# Reading the interface of a minibinder for FlgN

The starting design is a 67-residue minibinder, two helices joined by a loop, modelled against the helices of the flagellar export chaperone FlgN.

Target sequence: MKRSDVLRSVISGVHTDHAGYQALRRLLDEQFDAALRHDTQALAELGTRISTQVALLDESRRERMRQVALLGLRAPASMEHVIALFAQNTRDAVAQLWNALEALVVECKALNTRNCRLMMEQHAMMQRVLDGETDTYAPT

Starting design: MTKEQKEFLEIVIEFNKLLQKLLDLVEEPSSSGNGSEIAHVVQNYIVAFRLLKLYYIFYKQKKEEKK

In silico complex, binder last:
Amino acid sequence: MKRSDVLRSVISGVHTDHAGYQALRRLLDEQFDAALRHDTQALAELGTRISTQVALLDESRRERMRQVALLGLRAPASMEHVIALFAQNTRDAVAQLWNALEALVVECKALNTRNCRLMMEQHAMMQRVLDGETDTYAPT
Amino acid sequence: MTKEQKEFLEIVIEFNKLLQKLLDLVEEPSSSGNGSEIAHVVQNYIVAFRLLKLYYIFYKQKKEEKK
Repeated sequence: MKRSDVLRSVISGVHTDHAGYQALRRLLDEQFDAALRHDTQALAELGTRISTQVALLDESRRERMRQVALLGLRAPASMEHVIALFAQNTRDAVAQLWNALEALVVECKALNTRNCRLMMEQHAMMQRVLDGETDTYAPT
Repeated sequence: MTKEQKEFLEIVIEFNKLLQKLLDLVEEPSSSGNGSEIAHVVQNYIVAFRLLKLYYIFYKQKKEEKK
């Protein structure tokens, strides 16, 4: 297999990952809205959609790691080293594509943290109600 | 806001905590160092999802019985 074919496959995989993380971002926004509404059915359905998306992202990551290994770079290899293998006139475009992917991952992390915080706050409120802390409050 | 809703939410929170761990690992540069750990987290994620589905079915059944 020619190096250029491997590099082309790496680019294709990065584009697939862009779409995959954009889809995950949308699902995390939908999860936030469903949590705000206390919509248990929507949260369960989103669990299915998010799990499917995670599996697709993991498969794409594994394929990319195999492709990078075919390039024969010394360990530890960085994406900077992989990008350097591209022709001079395409390097900046590949670097931009990769940096945008990293930014999407960071954004998904932030949204997932936001969703965790919201649901933990809701859980704490539900626990306080069940423990009867509000039951000692005088009736109106 | 019921005990069942709180218990369901606990599972969703664990589902998202595993997602957080996965995203943290994916961000780290490594050719082979964390591939096994990522695979383990993905497996745990699938297990957590199966529990989420099972509990939701139970939750729906309990809700229908209360009618």

Helix 1 makes most of the contacts, running along the target from C108 to L130. Helix 2 lies against a second target stretch, from T40 to R61. Every structure here, like every effect on binding, is a computational estimate rather than a measurement. Each round modifies the working design, meaning the best one so far.

## Round 1: N16K, Q20N, D24Y, S31M

This variant shows a large loss in predicted affinity. Originally, binder N16 hydrogen-bonds to target Q31 and N112, binder Q20 bonds to target N112 and T113, and binder D24 forms a salt bridge with target K109. The variant cannot be placed reliably. Disrupting this polar network is a likely cause, though no single substitution can be blamed.

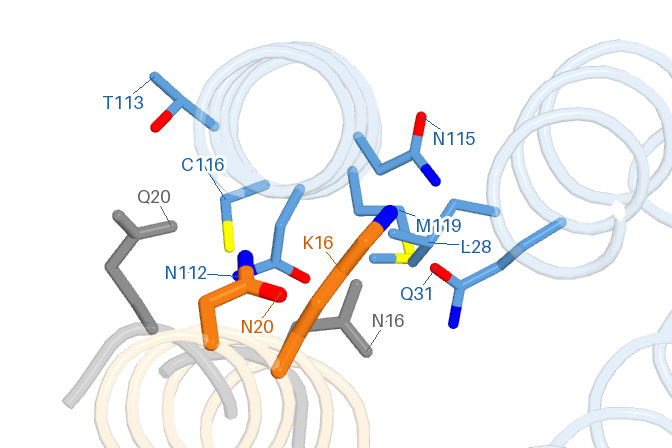
N16K and Q20N overlaid on the earlier pose near target Q31, N112 and T113, with old side chains gray, new ones orange and target residues blue. Each close-up shows one of several predicted models, with close polar atoms joined by dashes; a bond that most other predictions lack is treated as absent in the text.

## Round 2: L19Y, Y56F

Relative to the working design, this pair is predicted to strongly disfavor complex formation. Binder L19 had rested on target N112, and binder Y56 on target T40, Q41 and A44. No dependable pose remains. Tyrosine may be too bulky at position 19, but the hydroxyl removed at 56 could also matter.

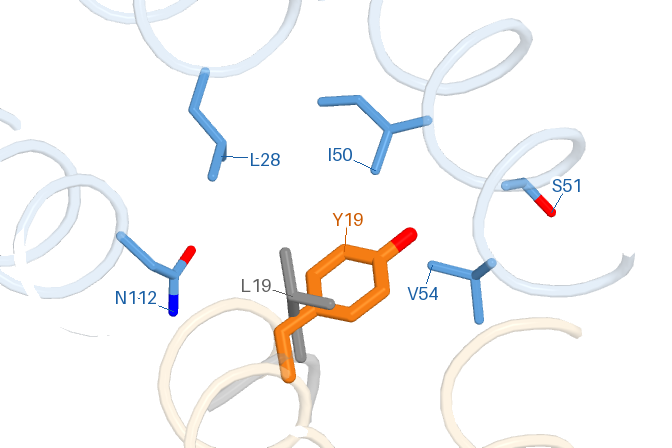
L19Y overlaid on the earlier pose, among target L28, I50, V54 and N112.

## Round 3: K3E, E10P

With K3E and E10P, computed affinity worsens sharply. Binder position 3 leaves target L130. P10 still touches target H123 but lacks glutamate's hydrogen bond, and binder K6 loses its contacts with target H123 and M126 and its bond to Q127. Proline has no backbone NH and probably distorts this end of the helix.

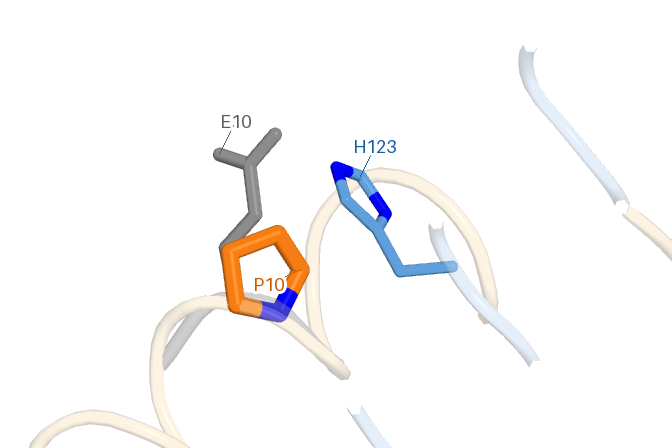
E10P beside target H123.

## Round 4: N16Y, V26K, F49H, Y56L

These four substitutions bring a severe impairment of modelled binding. They replace the hydrogen-bonding N16, put a charge near target R61, and alter two aromatics that lay along target T40 to S51. No trustworthy pose emerges. One plausible reading is that tyrosine, like lysine, cannot reproduce the short-range bonds of binder N16.

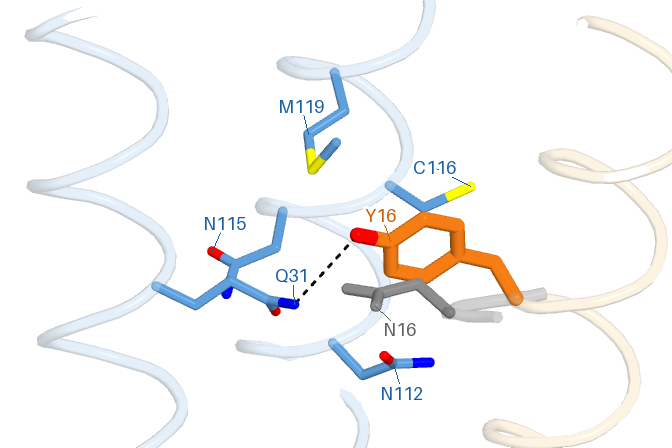
N16Y among target Q31, N112, C116 and M119.

## Round 5: Q43N, Y45L

Predicted binding strength is far higher than for the working design, and both substitutions are carried forward. Binder position 43 has no lasting target contact before or after. Binder Y45 had pressed against target S51 and V54, which leucine only grazes. Elsewhere, binder S30 gains a hydrogen bond to the backbone of target A77, and binder L52 reaches target A44. Removing the large ring may let the binder settle better, although the two substitutions are not tested apart.

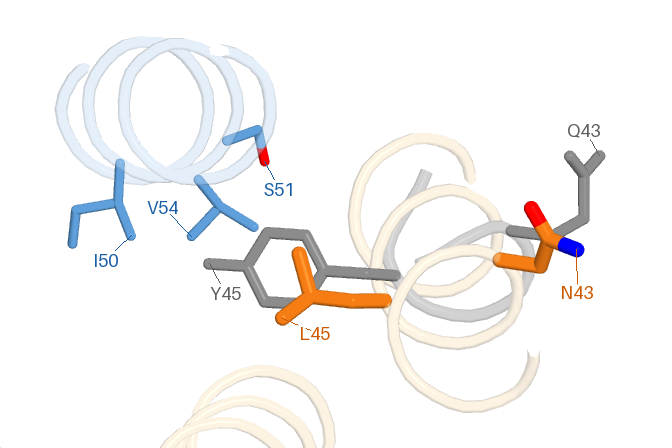
Y45L and Q43N, with target I50, S51 and V54.

## Round 6: S30E, L52A

Against FlgN, this pair is predicted to be unfavorable. Binder position 30 trades its bond to target A77 for a salt bridge with target R64. Alanine at 52 falls short of target A44, and binder F49 slips off target S51. The lost packing may outweigh whatever the new charge pair offers.

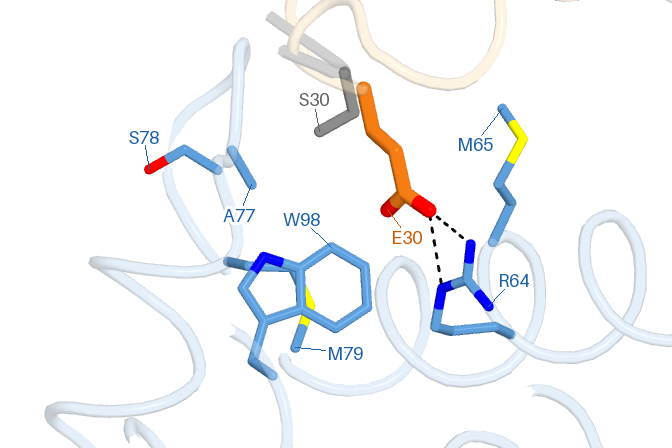
S30E near target R64 and A77.

## Round 7: I13N, F15E, Q20S, L23M

Scored against the target, this variant suffers a large computed loss in affinity. Binder I13 had covered target M119, M120 and H123, binder F15 lay on target G47 and I50, and binder L23 on target C108 and K109. The variant has no convincing placement. Burying polar or charged groups at 13 and 15 is probably costly, and serine may be too short for the bonds made by binder Q20.

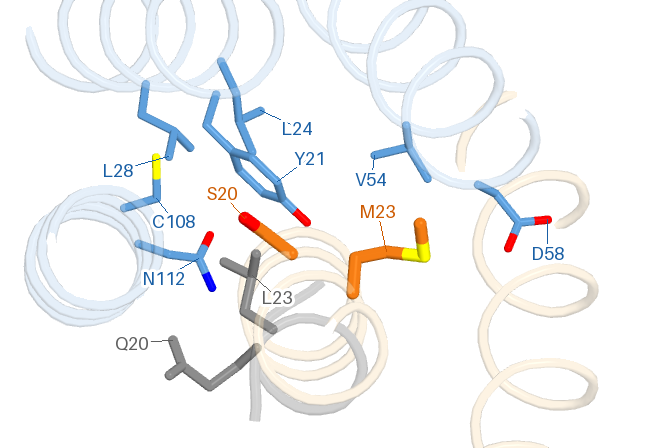
L23M and Q20S overlaid on the earlier pose, near target Y21, C108 and N112.

## Round 8: L22A, L23A, S31I, L45R

Complex formation is expected to be much less favorable than with the working design. Binder L22 and L45 had brushed target V54, binder L23 met target C108 and K109, and binder S31 touched target S78. The new pose is too uncertain to read. Plausibly, the alanines remove useful hydrophobic bulk while arginine brings charge to a largely nonpolar spot.

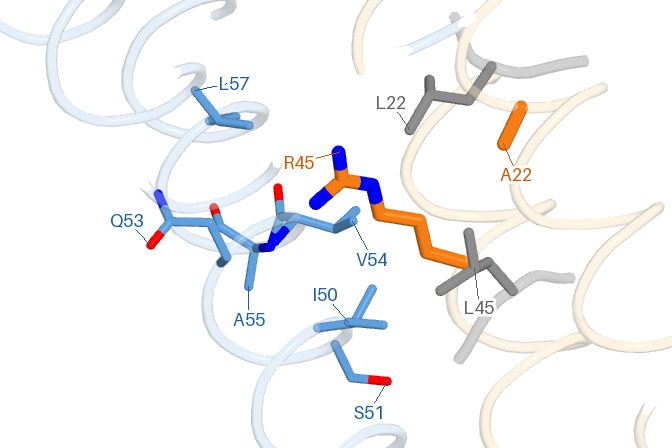
L45R and L22A overlaid on the earlier pose, facing target S51, V54 and L57.

## Round 9: F8H, S30E

With F8H and S30E, predicted affinity worsens. Binder F8 had spanned target T40, L43 and A44, whereas histidine keeps only T40. Binder E30 again exchanges the bond to target A77 for a bridge to R64. The more polar histidine may suit its patch poorly, but the two effects cannot be separated.

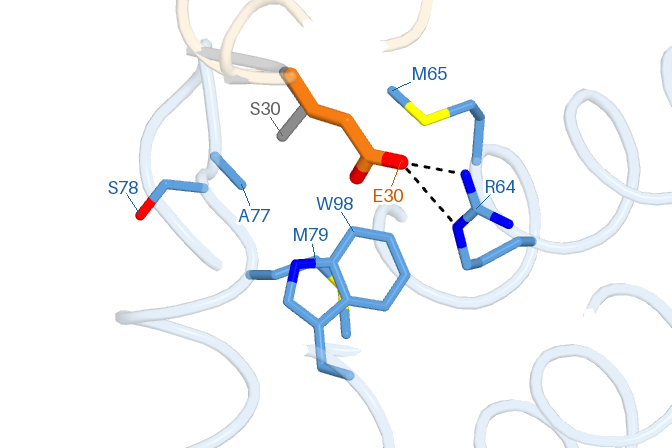
S30E with target R64, M65 and A77.

## Round 10: V12N, G33P

The binder takes V12N and G33P, and a large predicted impairment follows. Binder N12 still contacts target M119, and binder P33 now rests on target P76. However, binder L9, S30 and L52 lose their contacts with target H123, A77 and A44, respectively. An amide against methionine, a stiffened loop, or both may unsettle the fit.

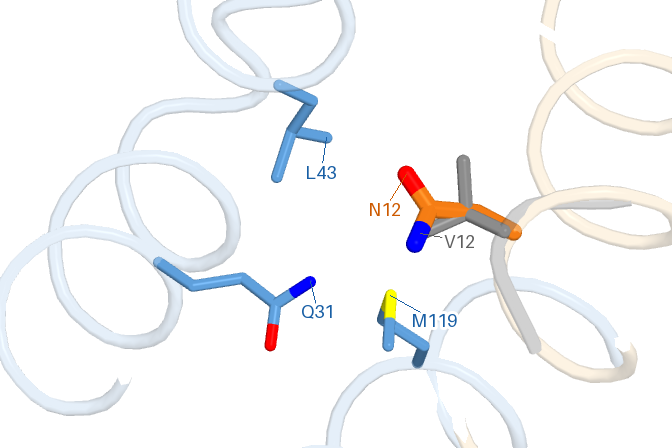
V12N among target Q31, L43 and M119.

## Round 11: E27R, V41I, F49M, Y59A

Modelled binding strength is far lower than for the working design. Binder E27 had formed a salt bridge with target K109. Arginine reaches target V105 and V106 but sets a positive charge beside that lysine, suggesting repulsion. Binder M49 also loses target S51, and binder A59 loses target T40, while position 41 stays out of contact.

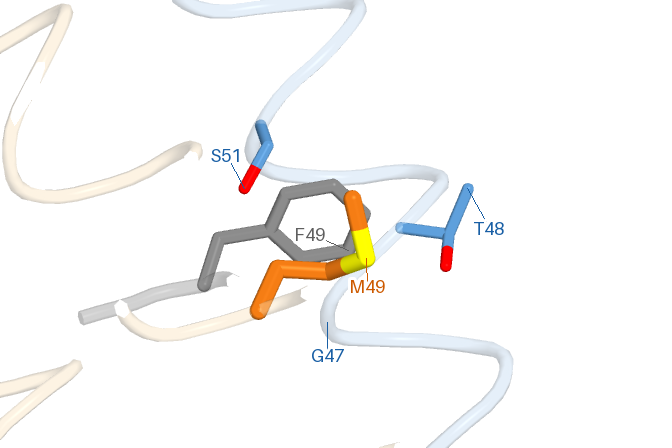
F49M against target G47, T48 and S51.

## Round 12: Q20N, I38L, L45A, Y59R

The prediction for this combination is strongly unfavorable. Binder N20 keeps the hydrogen bonds to target N112 and T113, but positions 38 and 59 let go of target R61 and T40, and binder A45 only skims target S51. Helix 1 gains some contacts and loses others. Weaker support at both ends of helix 2 may be responsible.

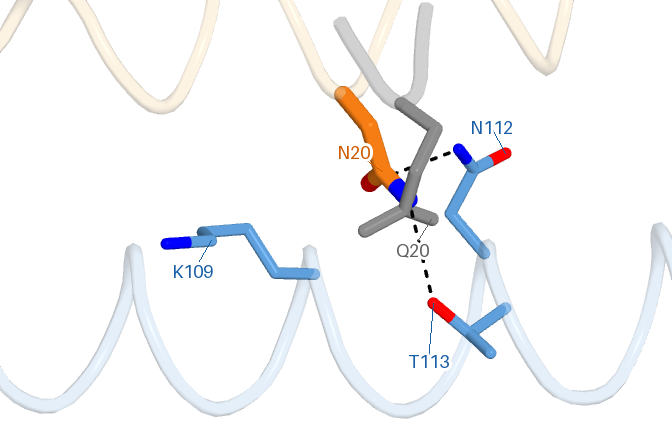
Q20N beside target K109, N112 and T113.

## Round 13: F8W, Q20D, V26E, F49V

This variant shows a steep loss in computed affinity. The packing of binder F8 and F49 and the hydrogen bonds of Q20 are all put at risk, and no reliable pose is found. Aspartate cannot donate hydrogen bonds as glutamine does, and tryptophan may crowd position 8, but these explanations are conjecture.

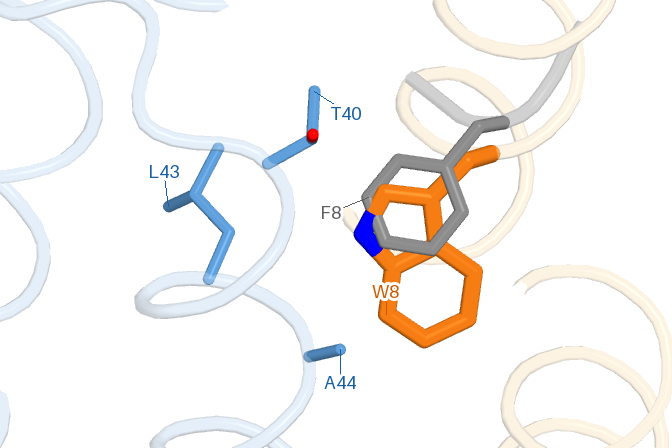
F8W near target T40, L43 and A44.

## Round 14: M1P, L52A

Relative to the working design, this pair strongly disfavors the modelled complex. Proline gains contacts with target M126 and V129, yet binder T2 and K3 lose theirs around target M126 and L130. Binder A52 again gives up target A44, though F49 of the binder now touches it. Both variants containing L52A fare poorly, which suggests, without proving, that the leucine matters.

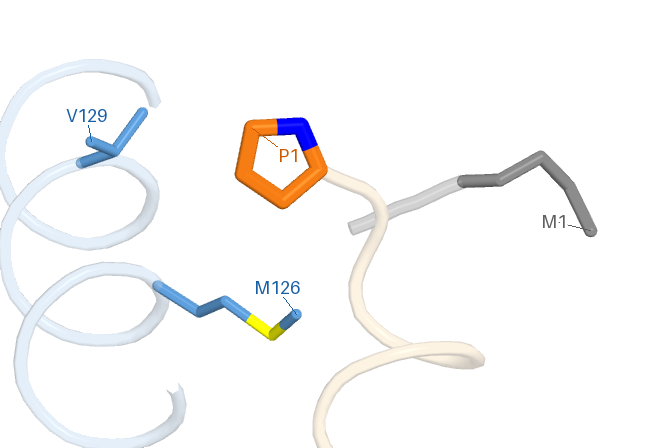
M1P by target M126 and V129, with the old binder overlaid on the new pose.

## Round 15: K6Y, V42Y

With two new tyrosines, expected affinity worsens. Binder Y6 keeps lysine's partners and adds a hydrogen bond to target H123, while position 42 spreads from target D58 onto V54 and A55. Meanwhile, binder E10 loses target H123 and binder T2 loses target M126. The new contacts may come at the expense of better ones.

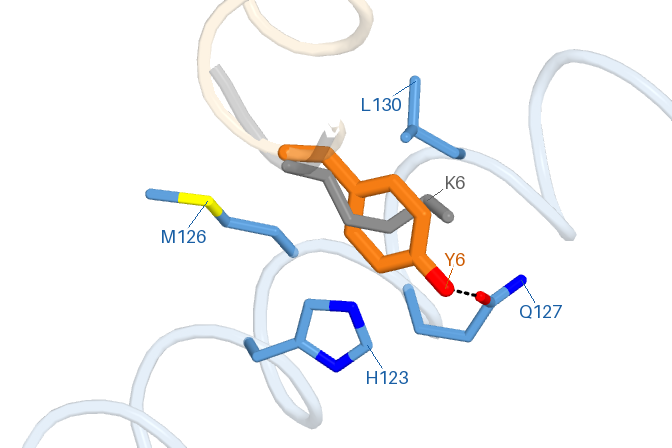
K6Y among target H123, M126, Q127 and L130.

## Round 16: F8L, V26M, S30E, F49Q

These four substitutions bring an enhancement of predicted binding, and all join the working design. Binder V26 had only grazed target Y21, whereas the longer methionine lies against target L57 and D58. Binder Q49 retains the packing on target G47, T48 and S51 and adds a hydrogen bond to T48. Binder E30 pairs with target R64, and binder L8 keeps only target T40. Since S30E also appears in two losing variants, its salt bridge does not guarantee a gain, and credit belongs to the set.

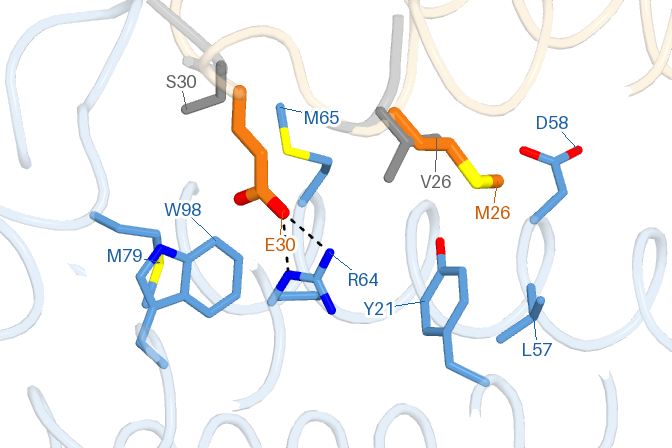
S30E and V26M with target L57, D58 and R64.

## Round 17: K6F, E30Q

Computed binding strength is lower than for the new working design. Binder F6 covers the same residues as lysine but cannot hydrogen-bond to target Q127. Binder Q30 replaces the bridge to target R64 with a bond to R61 and a contact with M65. Binder T2 loses packing, as it did with K6Y, so a ring at position 6 may displace the helix tip.

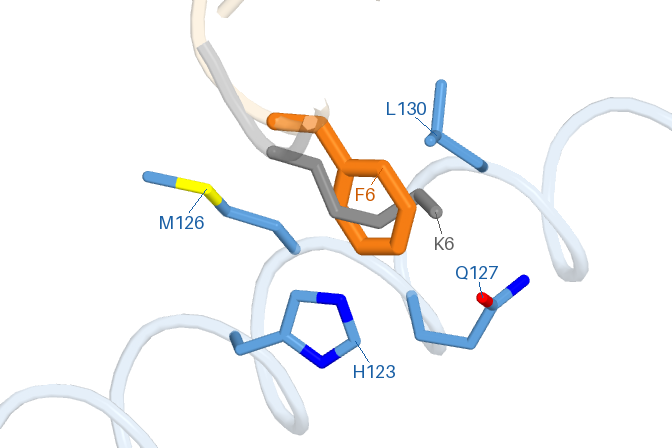
K6F among target H123, M126, Q127 and L130.

## Round 18: L19W, L22D, M26L, Q49I

Against FlgN, this set is predicted to be highly unfavorable. Binder L19, L22 and M26 had rested on target N112, V54 and the L57–D58 pair, respectively, and the variant cannot be positioned with confidence. Tryptophan may overfill position 19, aspartate is a poor partner for valine, and isoleucine cannot make the side-chain bond to target T48.

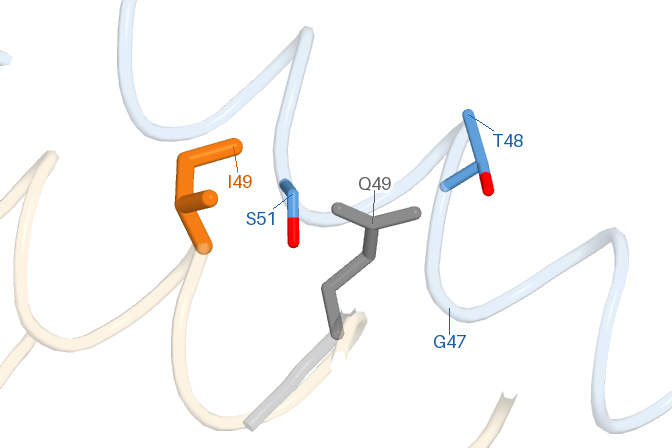
Q49I overlaid on the earlier pose, by target G47, T48 and S51.

## The final design

The best design overall comes from round 16. It carries F8L, V26M, S30E, Q43N, Y45L and F49Q, and is predicted to bind far better than the start, with a confidently modelled interface.

Final sequence: MTKEQKELLEIVIEFNKLLQKLLDLMEEPESSGNGSEIAHVVNNLIVAQRLLKLYYIFYKQKKEEKK

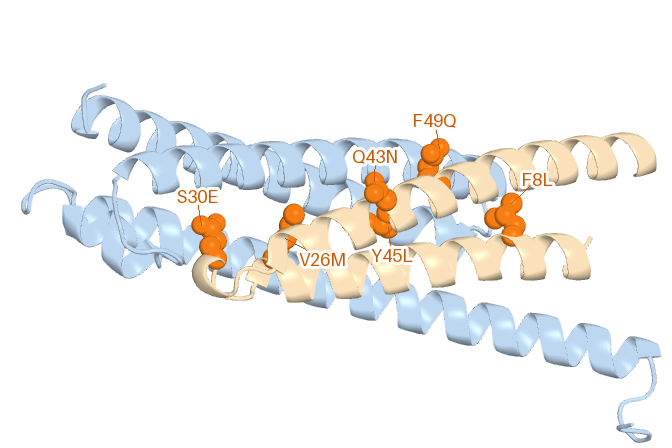
The final complex, with the target pale blue, the binder pale orange and side chains that differ from the start as orange spheres.

## What FlgN wants from a binder

Because substitutions always came in groups, preferences at single positions are inferences. On helix 1, the predictions favor a hydrophobic face: binder L9, V12 and I13 around target M119, binder F15 on target I50, and leucines at 19, 22 and 23. Methionine at 26 extends this face to target L57.

They also favor matched polar partners. Amides at binder 16 and 20 serve target Q31, N112 and T113, and acids at 24 and 27 meet target K109. Binder K6 and E10 bond to target Q127 and H123, while a glutamate at 30 can reach target R64.

On helix 2, the favored combination is leucine rather than tyrosine at 45, glutamine at 49 for target T48, and leucine at 52 for target A44, with binder I38, Y56 and Y59 holding the ends.

The predictions argue against large side chains at 16, aromatic rings at 6 and 19, polar or charged groups on the hydrophobic face, proline within helix 1, and positive charge beside target K109. Any added contact should be weighed against those it displaces elsewhere.